# Substitutions in a minibinder against UPF0260 protein OG2516_17096

The target was UPF0260 protein OG2516_17096, from Pseudomonadota.

Target sequence: MPTAPAPARCSPMSDADDDPIPRDGLREGYWRDTPLTRMSAREWEALCDGCGKCCLNKLEDEESGEVALTRVACRLLDDASCRCAQYEIRHHFVPDCIRLTPATIPEHLYWLPQTCAYRLVHEGRDLFHWHPLISGTPETVHAAGVSVRGLTVPEFEVAEDEWEDHIIEEP

Starting binder, 76 residues: LSQREQDMIEFFKLFQRYIRYYERYRRLVRELIEAIQSPNRDEAEIKRLIRRIKRTIRMMEITIRKMRRVEAAIMQ

Structure prediction before any mutation:
């Protein structure tokens, strides 16, 4: 299930700016004092840290409801960027892909990653230091070991009855 | 609470989680044996039980790995 895309790069990079996060249209520090329901669409999309965890397939225990995370990734996930390759038309390929909105977050807390910015802000918590909005670069989520980069296998390569062999600890 | 005390509490919570998985594993193995021995074997049920056992084992392995990391932090 893809999350919001990374903020778009809108200008040429200089050697002094190691992959800066575009901030036009974002109120300074907005994640700390703006309710999720009052964020602009741009502010909402910029909250995604790019970890890629929501695009991993999950196994739910039929008795307890507990969720196990697998490394078996949605076919649309780009493992290098940890972003959805076809975000705008993702529902054409993956009809059941989750549409996360401020109103639906409570329904998804049971499976949302522990580090997910949408969970953190919903819970009144600050972003981690590695979040691109804090660090200024999209690479720090990967360097912190929080993303799925390099950990995945595409879902078309794994039979569904073999997914248990691919269960992982949430990075 | 101090960091060490927080780590000790976390270790204990992980241990309790491991015990719950171990108890589930034992129950599922018992159910699998009964399903195999049934005169009216349901192969789909047997496959479901095997998959659940595999999931439980993986969760036990993950929990143990977390416990080892927390133990290492306590021993620093």
């Amino acid at each position: 299930m893809p999350t919001a895309p990374a903020p778009a790069r809108c200008s040429p990079m200089s050697d002094a700016d190691d992959d800066p996060i575009p901030r036009d249209g974002l109120r300074e520090g907005y994640w700390r004092d703006t309710p999720l329901t009052r964020m602009s669409a741009r502010e909402w999309e910029a909250l995604c840290d790019g970890c890629g965890k929501c695009c991993l397939n999950k196994l739910e225990d039929e008795e307890s409801g507990e969720v196990a995370l697998t490394r078996v990734a949605c076919r649309l996930l780009d493992d290098a960027s940890c972003r959805c390759a076809q975000y705008e038309i993702r529902h054409h390929f993956v009809p059941d892909c989750i549409r996360l909105t401020p109103a639906t977050i409570p329904e998804h807390l049971y499976w949302l990653p522990q580090t997910c910015a949408y969970r953190l802000v919903h819970e009144g918590r600050d972003l981690f230091h590695w979040h691109p909005l804090i660090s200024g670069t999209p690479e720090t989520v990967h360097a912190a070991g929080v993303s799925v980069r390099g950990l995945t296998v595409p879902e078309f390569e794994v039979a569904e009855d073999e997914w248990e062999d691919h269960i992982i600890e949430e990075p | 609470l101090s960091q060490r005390e927080q780590d000790m509490i976390e270790f204990f919570k992980l241990f309790q989680r491991y015990i719950r998985y171990y108890e589930r594993y034992r129950r599922l193995v018992r159910e699998l044996i009964e399903a195999i021995q049934s005169p009216n074997r349901d192969e789909a049920e047997i496959k479901r039980l095997i998959r659940r056992i595999k999931r439980t084992i993986r969760m036990m392995e993950i929990t143990i790995r977390k416990m080892r990391r927390v133990e290492a932090a306590i021993m620093q």

Every structure and every effect on binding here was a computational prediction, not a measurement.

## Round 1: Arg65Tyr

Arg65, on the binder's second helix, formed a salt bridge with target Glu169. Relative to the starting template, Arg65Tyr was predicted to strongly disfavor complex formation. The variant could not be placed reliably, suggesting that a neutral ring was a poor substitute for the charge pair.

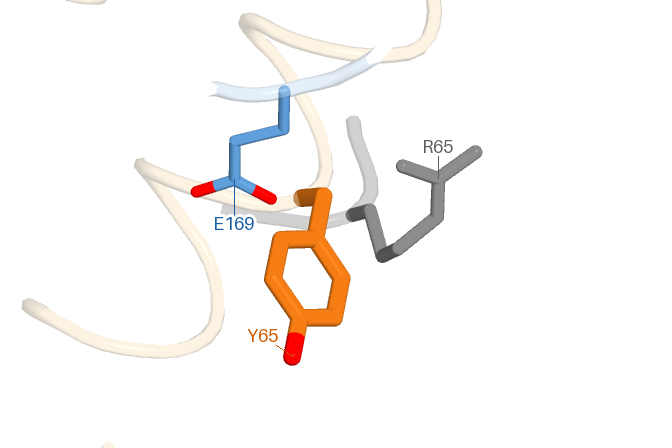
Arg65Tyr near target Glu169, with the old side chain gray, the new one orange and target residues blue. Here and below, any dashes link polar atoms that lie close in one sampled model; some don't hold up in repeat predictions, and the text doesn't count them.

## Round 2: Arg24Lys

Arg24, on the binder's first helix, paired with target Asp61 and Glu66. The predicted effect of Arg24Lys on binding was neutral, so the template stayed. Lysine kept only the Asp61 bridge, while binder Tyr21 settled against Glu66, perhaps compensating.

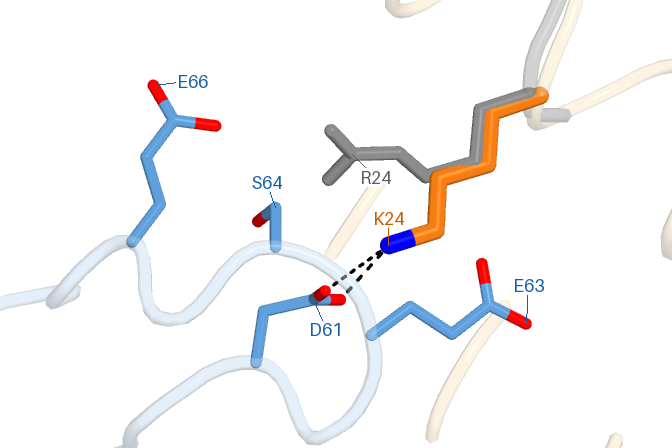
Arg24Lys with target Asp61, Glu63 and Glu66.

## Round 3: Arg51Ser

Binder Arg51, on the second helix, hydrogen-bonded to the backbone of target Glu160, lay against Asp161 and Glu164, and formed a salt bridge with the latter. The predicted outcome for Arg51Ser was a large loss of affinity. No dependable binding mode emerged, probably because serine lacked the reach and charge to engage this acidic helix.

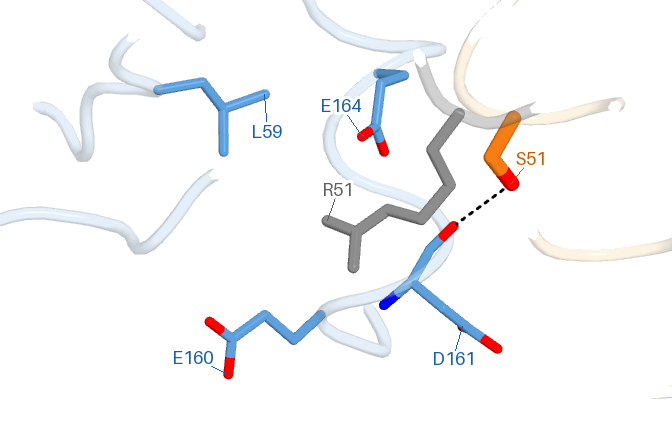
Arg51Ser with target Glu160, Asp161 and Glu164.

## Round 4: Arg24Asn + Arg27Pro + Arg52Lys + Arg58Pro

Binder Arg24 paired with target Asp61 and Glu66, Arg27 with Glu63, and Arg52 with Glu62 and Glu63. Arg58 rested on target Ile167 and hydrogen-bonded to its backbone. In the prediction, this set seemed binding-neutral, and it was not kept.

Asn24 and Pro27 made no lasting contact, but Lys52 held Glu63 and Pro58 still met Ile167. The first helix's salt bridges thus looked dispensable in this combination, though prolines usually strain helices.

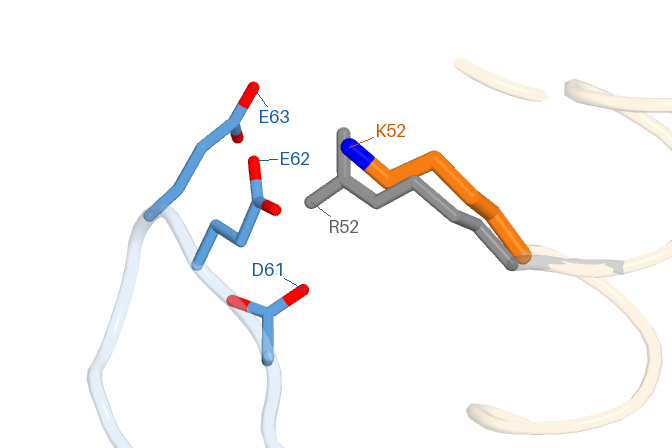
Arg52Lys with target Asp61, Glu62 and Glu63.

## Round 5: Tyr21Lys + Lys54Ala + Arg65Glu + Lys66Gln

Binder Tyr21 grazed target Glu66, Lys54 touched Glu164 and paired with Asp165, and Arg65 and Lys66 both met Glu169. Against the template, the set was computed to weigh heavily against complex formation. The binder's position became uncertain. Placing Glu65 opposite another carboxylate was a plausible cause, but no substitution was isolated.

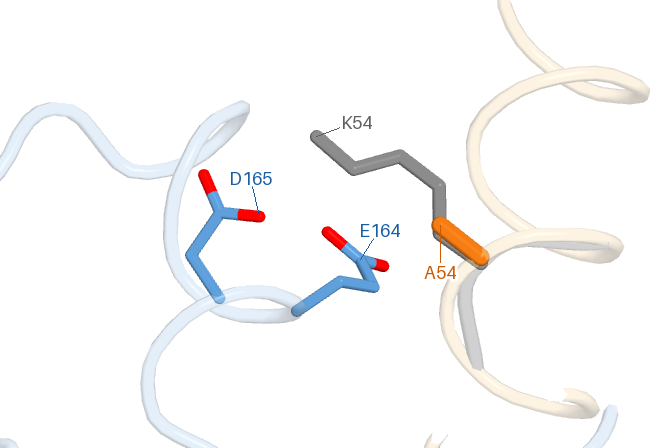
Lys54Ala, overlaid on the template's pose, with target Glu164 and Asp165.

## Round 6: Arg52Met

Binder Arg52 lay along target Glu62 and Glu63, forming salt bridges with both. The modelled effect of Arg52Met on binding was detrimental. Methionine made no persistent contact, and a new hydrogen bond from binder Arg55 to the backbone of target Glu60 apparently could not replace the charge pairing.

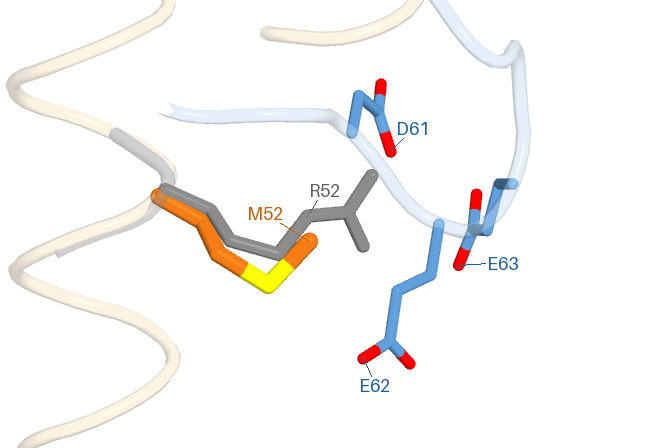
Arg52Met with target Asp61, Glu62 and Glu63.

## Round 7: Arg24Glu + Arg27Met + Arg55Met + Met59Tyr

Binder Arg24 and Arg27 paired with target Asp61, Glu66 and Glu63. Arg55 lay against target Leu59 and Ile167 while bridging to Glu164, and Met59 brushed Ala68 and Ile167. The prediction for this set was a steep drop in affinity. No convincing complex formed, possibly because so much positive charge was removed opposite an acidic surface.

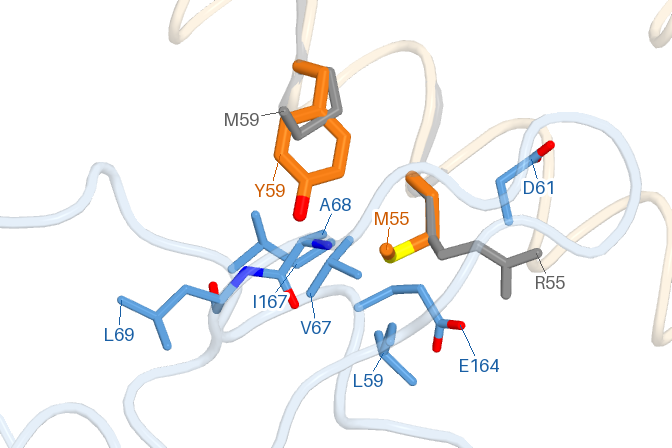
Arg55Met + Met59Tyr, overlaid on the template's pose, with target Leu59, Ala68, Glu164 and Ile167.

## Round 8: Leu1Gln + Gln6Arg + Arg52Met + Arg58Ala

Binder Leu1 and Gln6 had no regular target partners, while Arg52 paired with target Glu62 and Glu63, and Arg58 held Ile167. Together, the substitutions seemed to make little difference to predicted binding, and the template remained.

Gln1 and Arg6 stayed out of contact, Met52 skimmed Glu63, and Ala58 sat against Ile167. Since Arg52Met alone had been unfavorable, something else here probably offset it.

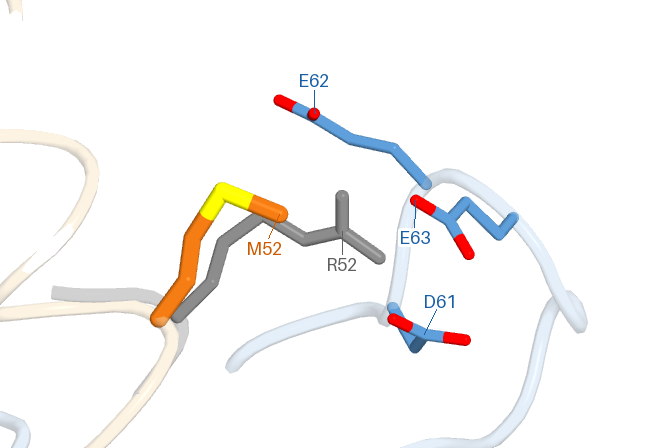
Arg52Met with target Asp61, Glu62 and Glu63.

## Round 9: Met59Tyr

Binder Met59, on the second helix, only lightly touched target Ala68 and Ile167. Compared with the template, Met59Tyr was predicted to disfavor complex formation. Tyrosine packed against Ala68, binder Tyr21 met target Glu66, and binder Arg55 gained a bridge to Asp61. These added contacts did not explain the decline.

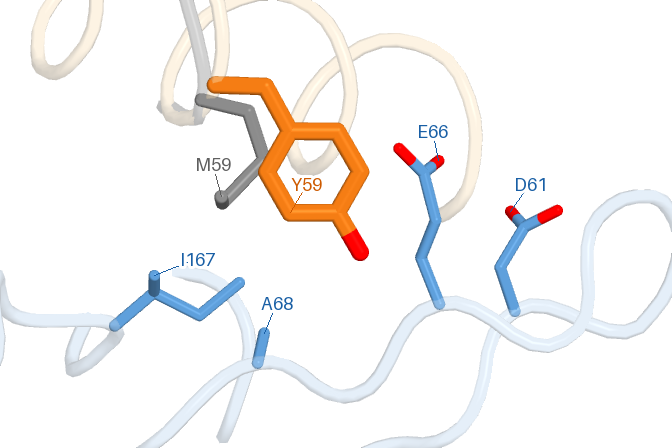
Met59Tyr with target Asp61, Glu66, Ala68 and Ile167.

## Round 10: Arg58Ala

Binder Arg58 leaned on target Ile167 and donated a hydrogen bond to its backbone. The computed effect of Arg58Ala on binding was favorable, and the variant became the template.

Alanine gave up the hydrogen bond but kept the packing. A small, helix-friendly side chain may have suited the nonpolar isoleucine better than a long, charged one. This probably also accounted for the offset in round 8.

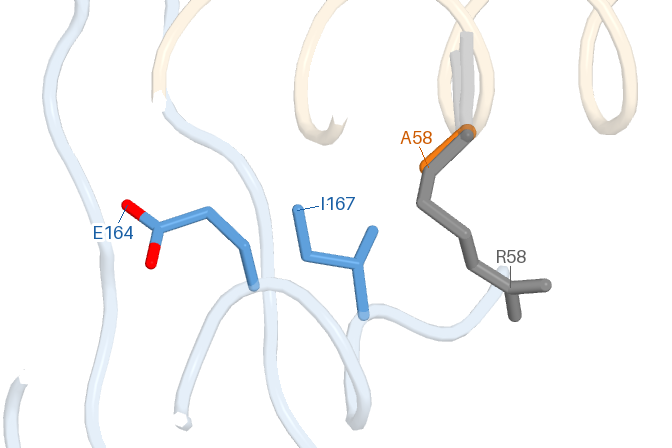
Arg58Ala with target Glu164 and Ile167.

## Round 11: Arg27Glu + Arg52Trp + Lys54Arg + Arg69Ala

In the new template, binder Arg27 and Arg52 paired with target Glu63, Lys54 with Asp165, and Arg69 with Glu169. The expected outcome was a major loss of affinity. The variant found no reliable placement. Glu63 had lost its positive partners and might have repelled binder Glu27, although the blame could not be assigned to one substitution.

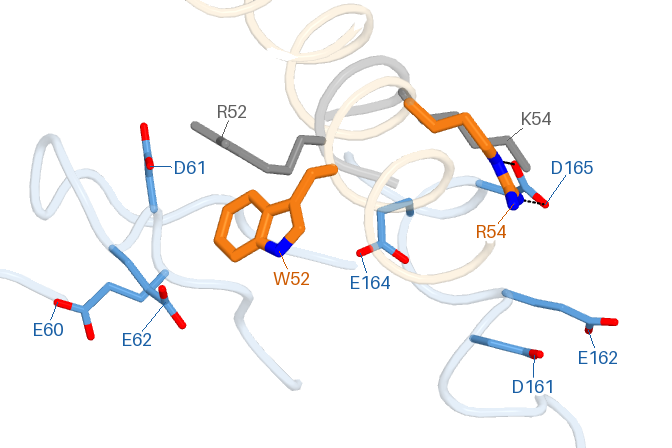
Arg52Trp + Lys54Arg with target Asp61, Glu62, Glu164 and Asp165.

## Round 12: Arg24Gln

Binder Arg24 still bridged to target Asp61 and Glu66. Arg24Gln looked binding-neutral in the prediction and was not adopted. Glutamine hydrogen-bonded to Asp61, which, together with rounds 2 and 4, suggested that this position did not need a positive charge.

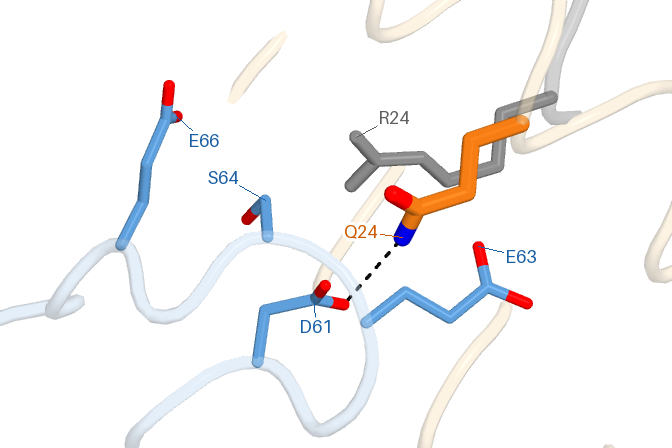
Arg24Gln with target Asp61, Glu63 and Glu66.

## Round 13: Arg55Phe

Binder Arg55, midway along the second helix, lay against target Leu59 and Ile167 and formed salt bridges with Glu62 and Glu164. Relative to the template, Arg55Phe was predicted to favor complex formation, and it was carried forward.

The ring packed against target Leu59, Asp61, Ala68 and Ile167. The old salt bridges disappeared, as did the one from binder Arg24 to target Glu66. Covering a largely nonpolar patch amid the acidic residues was apparently worth more than those charge pairs.

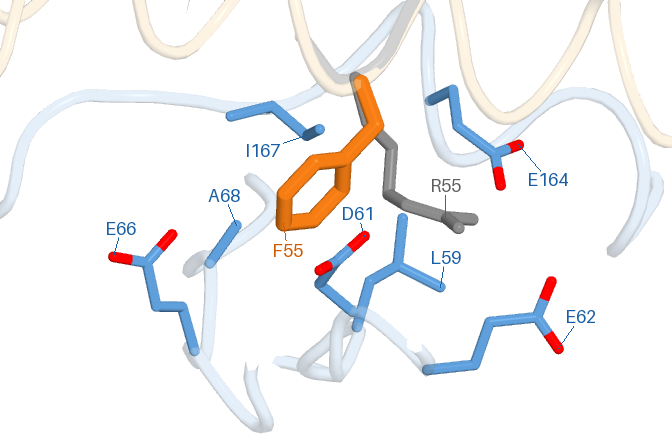
Arg55Phe with target Leu59, Asp61, Ala68 and Ile167.

## Round 14: Tyr21Arg + Arg24Lys + Lys47Asn + Ile62Ala

Binder Tyr21 now hydrogen-bonded to target Glu66, Arg24 paired with Asp61, Lys47 paired with Asp161, and Ile62 rested on Glu169. The set's predicted effect on binding was strongly detrimental.

The binder shifted. Arg21 bridged to Glu66 and Glu169, Lys24 kept Asp61, and Ala62 met target Ile167 and Ile168. However, Asn47 lost contact, binder Arg27 left target Glu63, and binder Arg51 no longer packed against Asp161 and Glu164. The new salt bridges apparently could not make up for the loosened grip elsewhere.

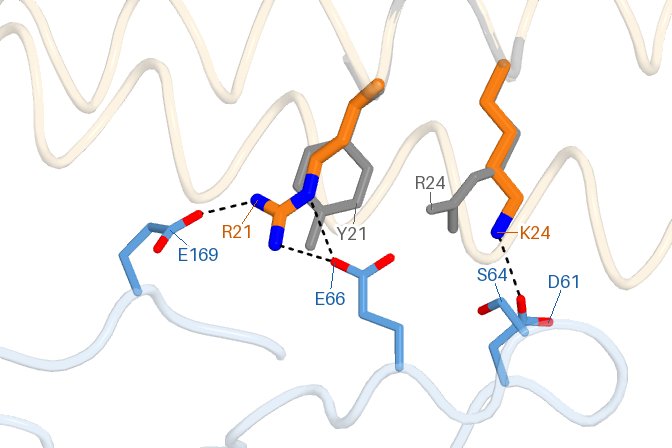
Arg24Lys + Tyr21Arg with target Asp61, Glu66 and Glu169, the old binder overlaid on the new pose.

## Round 15: Arg52His + Ile62Val + Arg65Tyr + Arg69Thr

Binder Arg52 paired with target Glu63, while Ile62, Arg65 and Arg69 gathered around Glu169. The computed result was a sharp fall in affinity. No trustworthy pose was found. Arg65Tyr alone had done the same in round 1 and may have been sufficient, leaving the other substitutions hard to judge.

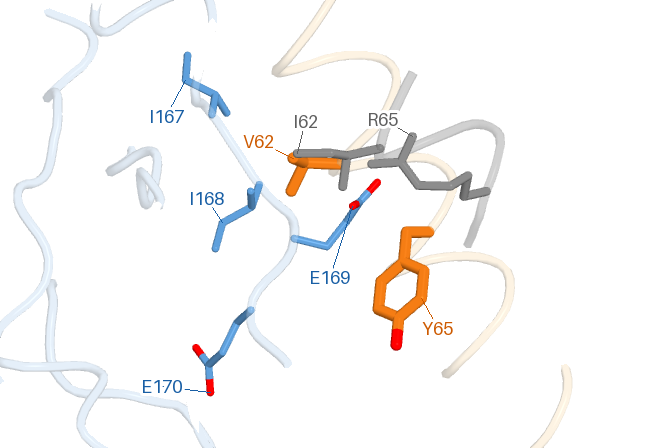
Ile62Val + Arg65Tyr with target Ile167, Ile168 and Glu169.

## Round 16: Phe55Leu

Binder Phe55 covered target Leu59, Asp61, Ala68 and Ile167. Phe55Leu seemed to hurt predicted binding, so phenylalanine stayed. Leucine reached only Leu59 and Ile167, although binder Met59 picked up Ala68. Being nonpolar was apparently not enough, and the patch seemed to suit a broader ring.

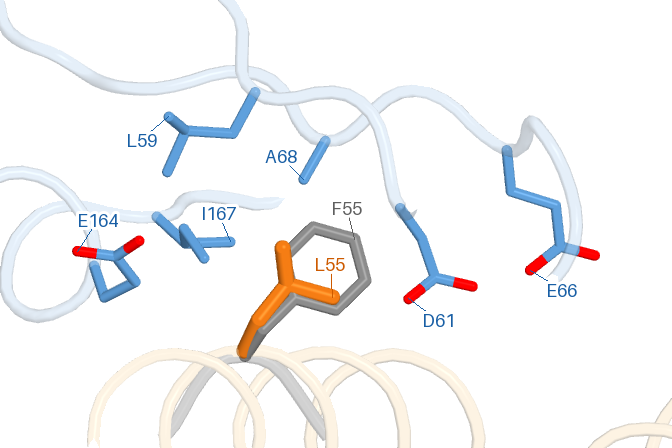
Phe55Leu with target Leu59, Asp61, Ala68 and Ile167.

## Round 17: Phe15Leu + Pro39Ala + Thr63Leu + Lys66Gln

Binder Phe15 on the first helix, Pro39 in the loop and Thr63 on the second helix had no consistent target contacts, while Lys66 lay against target Glu169. Relative to the template, the set was predicted to favor complex formation, and it was kept.

Gln66 hydrogen-bonded to Glu169, and the other new residues remained out of contact. The gain could have come from that bond or from effects on the binder's own fold, as none of these substitutions was tested alone.

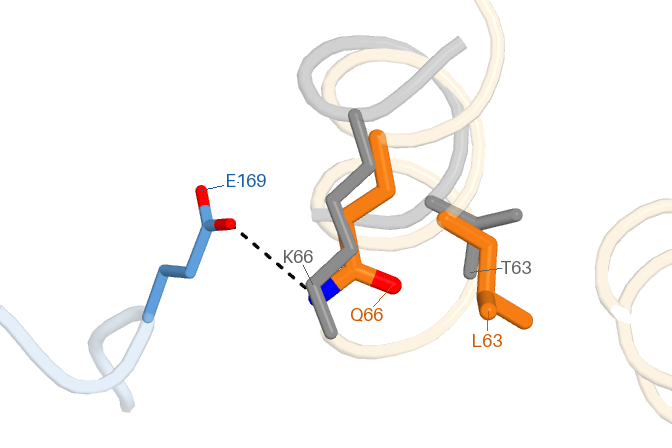
Lys66Gln + Thr63Leu with target Glu169.

## The final design

The round 17 variant was the best overall, carrying Phe15Leu + Pro39Ala + Arg55Phe + Arg58Ala + Thr63Leu + Lys66Gln. Its interface was modelled with confidence, and its predicted binding was far better than the starting binder's.

Final sequence: LSQREQDMIEFFKLLQRYIRYYERYRRLVRELIEAIQSANRDEAEIKRLIRRIKFTIAMMEILIRQMRRVEAAIMQ

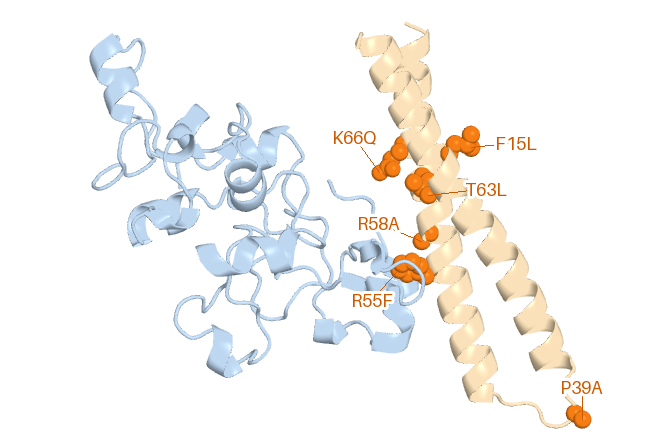
The final complex, with the target pale blue, the binder pale orange and the substituted side chains as orange spheres.

## What this target wants

The predictions favored a second helix with positive charges flanking a nonpolar center. Binder Arg51, facing target Glu164, and Arg65, facing Glu169, had the strongest evidence, followed by Arg52 at Glu63, where lysine was tolerated in combination. Binder Lys47, Lys54 and Arg69 added bridges to target Asp161, Asp165 and Glu169, but were never changed alone.

At the center, the predictions preferred phenylalanine at binder position 55, over target Leu59, Ala68 and Ile167, and a small alanine at 58, against Ile167. Position 24 accepted several polar side chains, and glutamine at 66 suited the final combination.

The predictions argued against removing the charge at binder positions 51, 52 or 65, shrinking Phe55 to leucine, or putting tyrosine at 59. Every combination that placed a glutamate opposite the target's acidic residues also fared badly.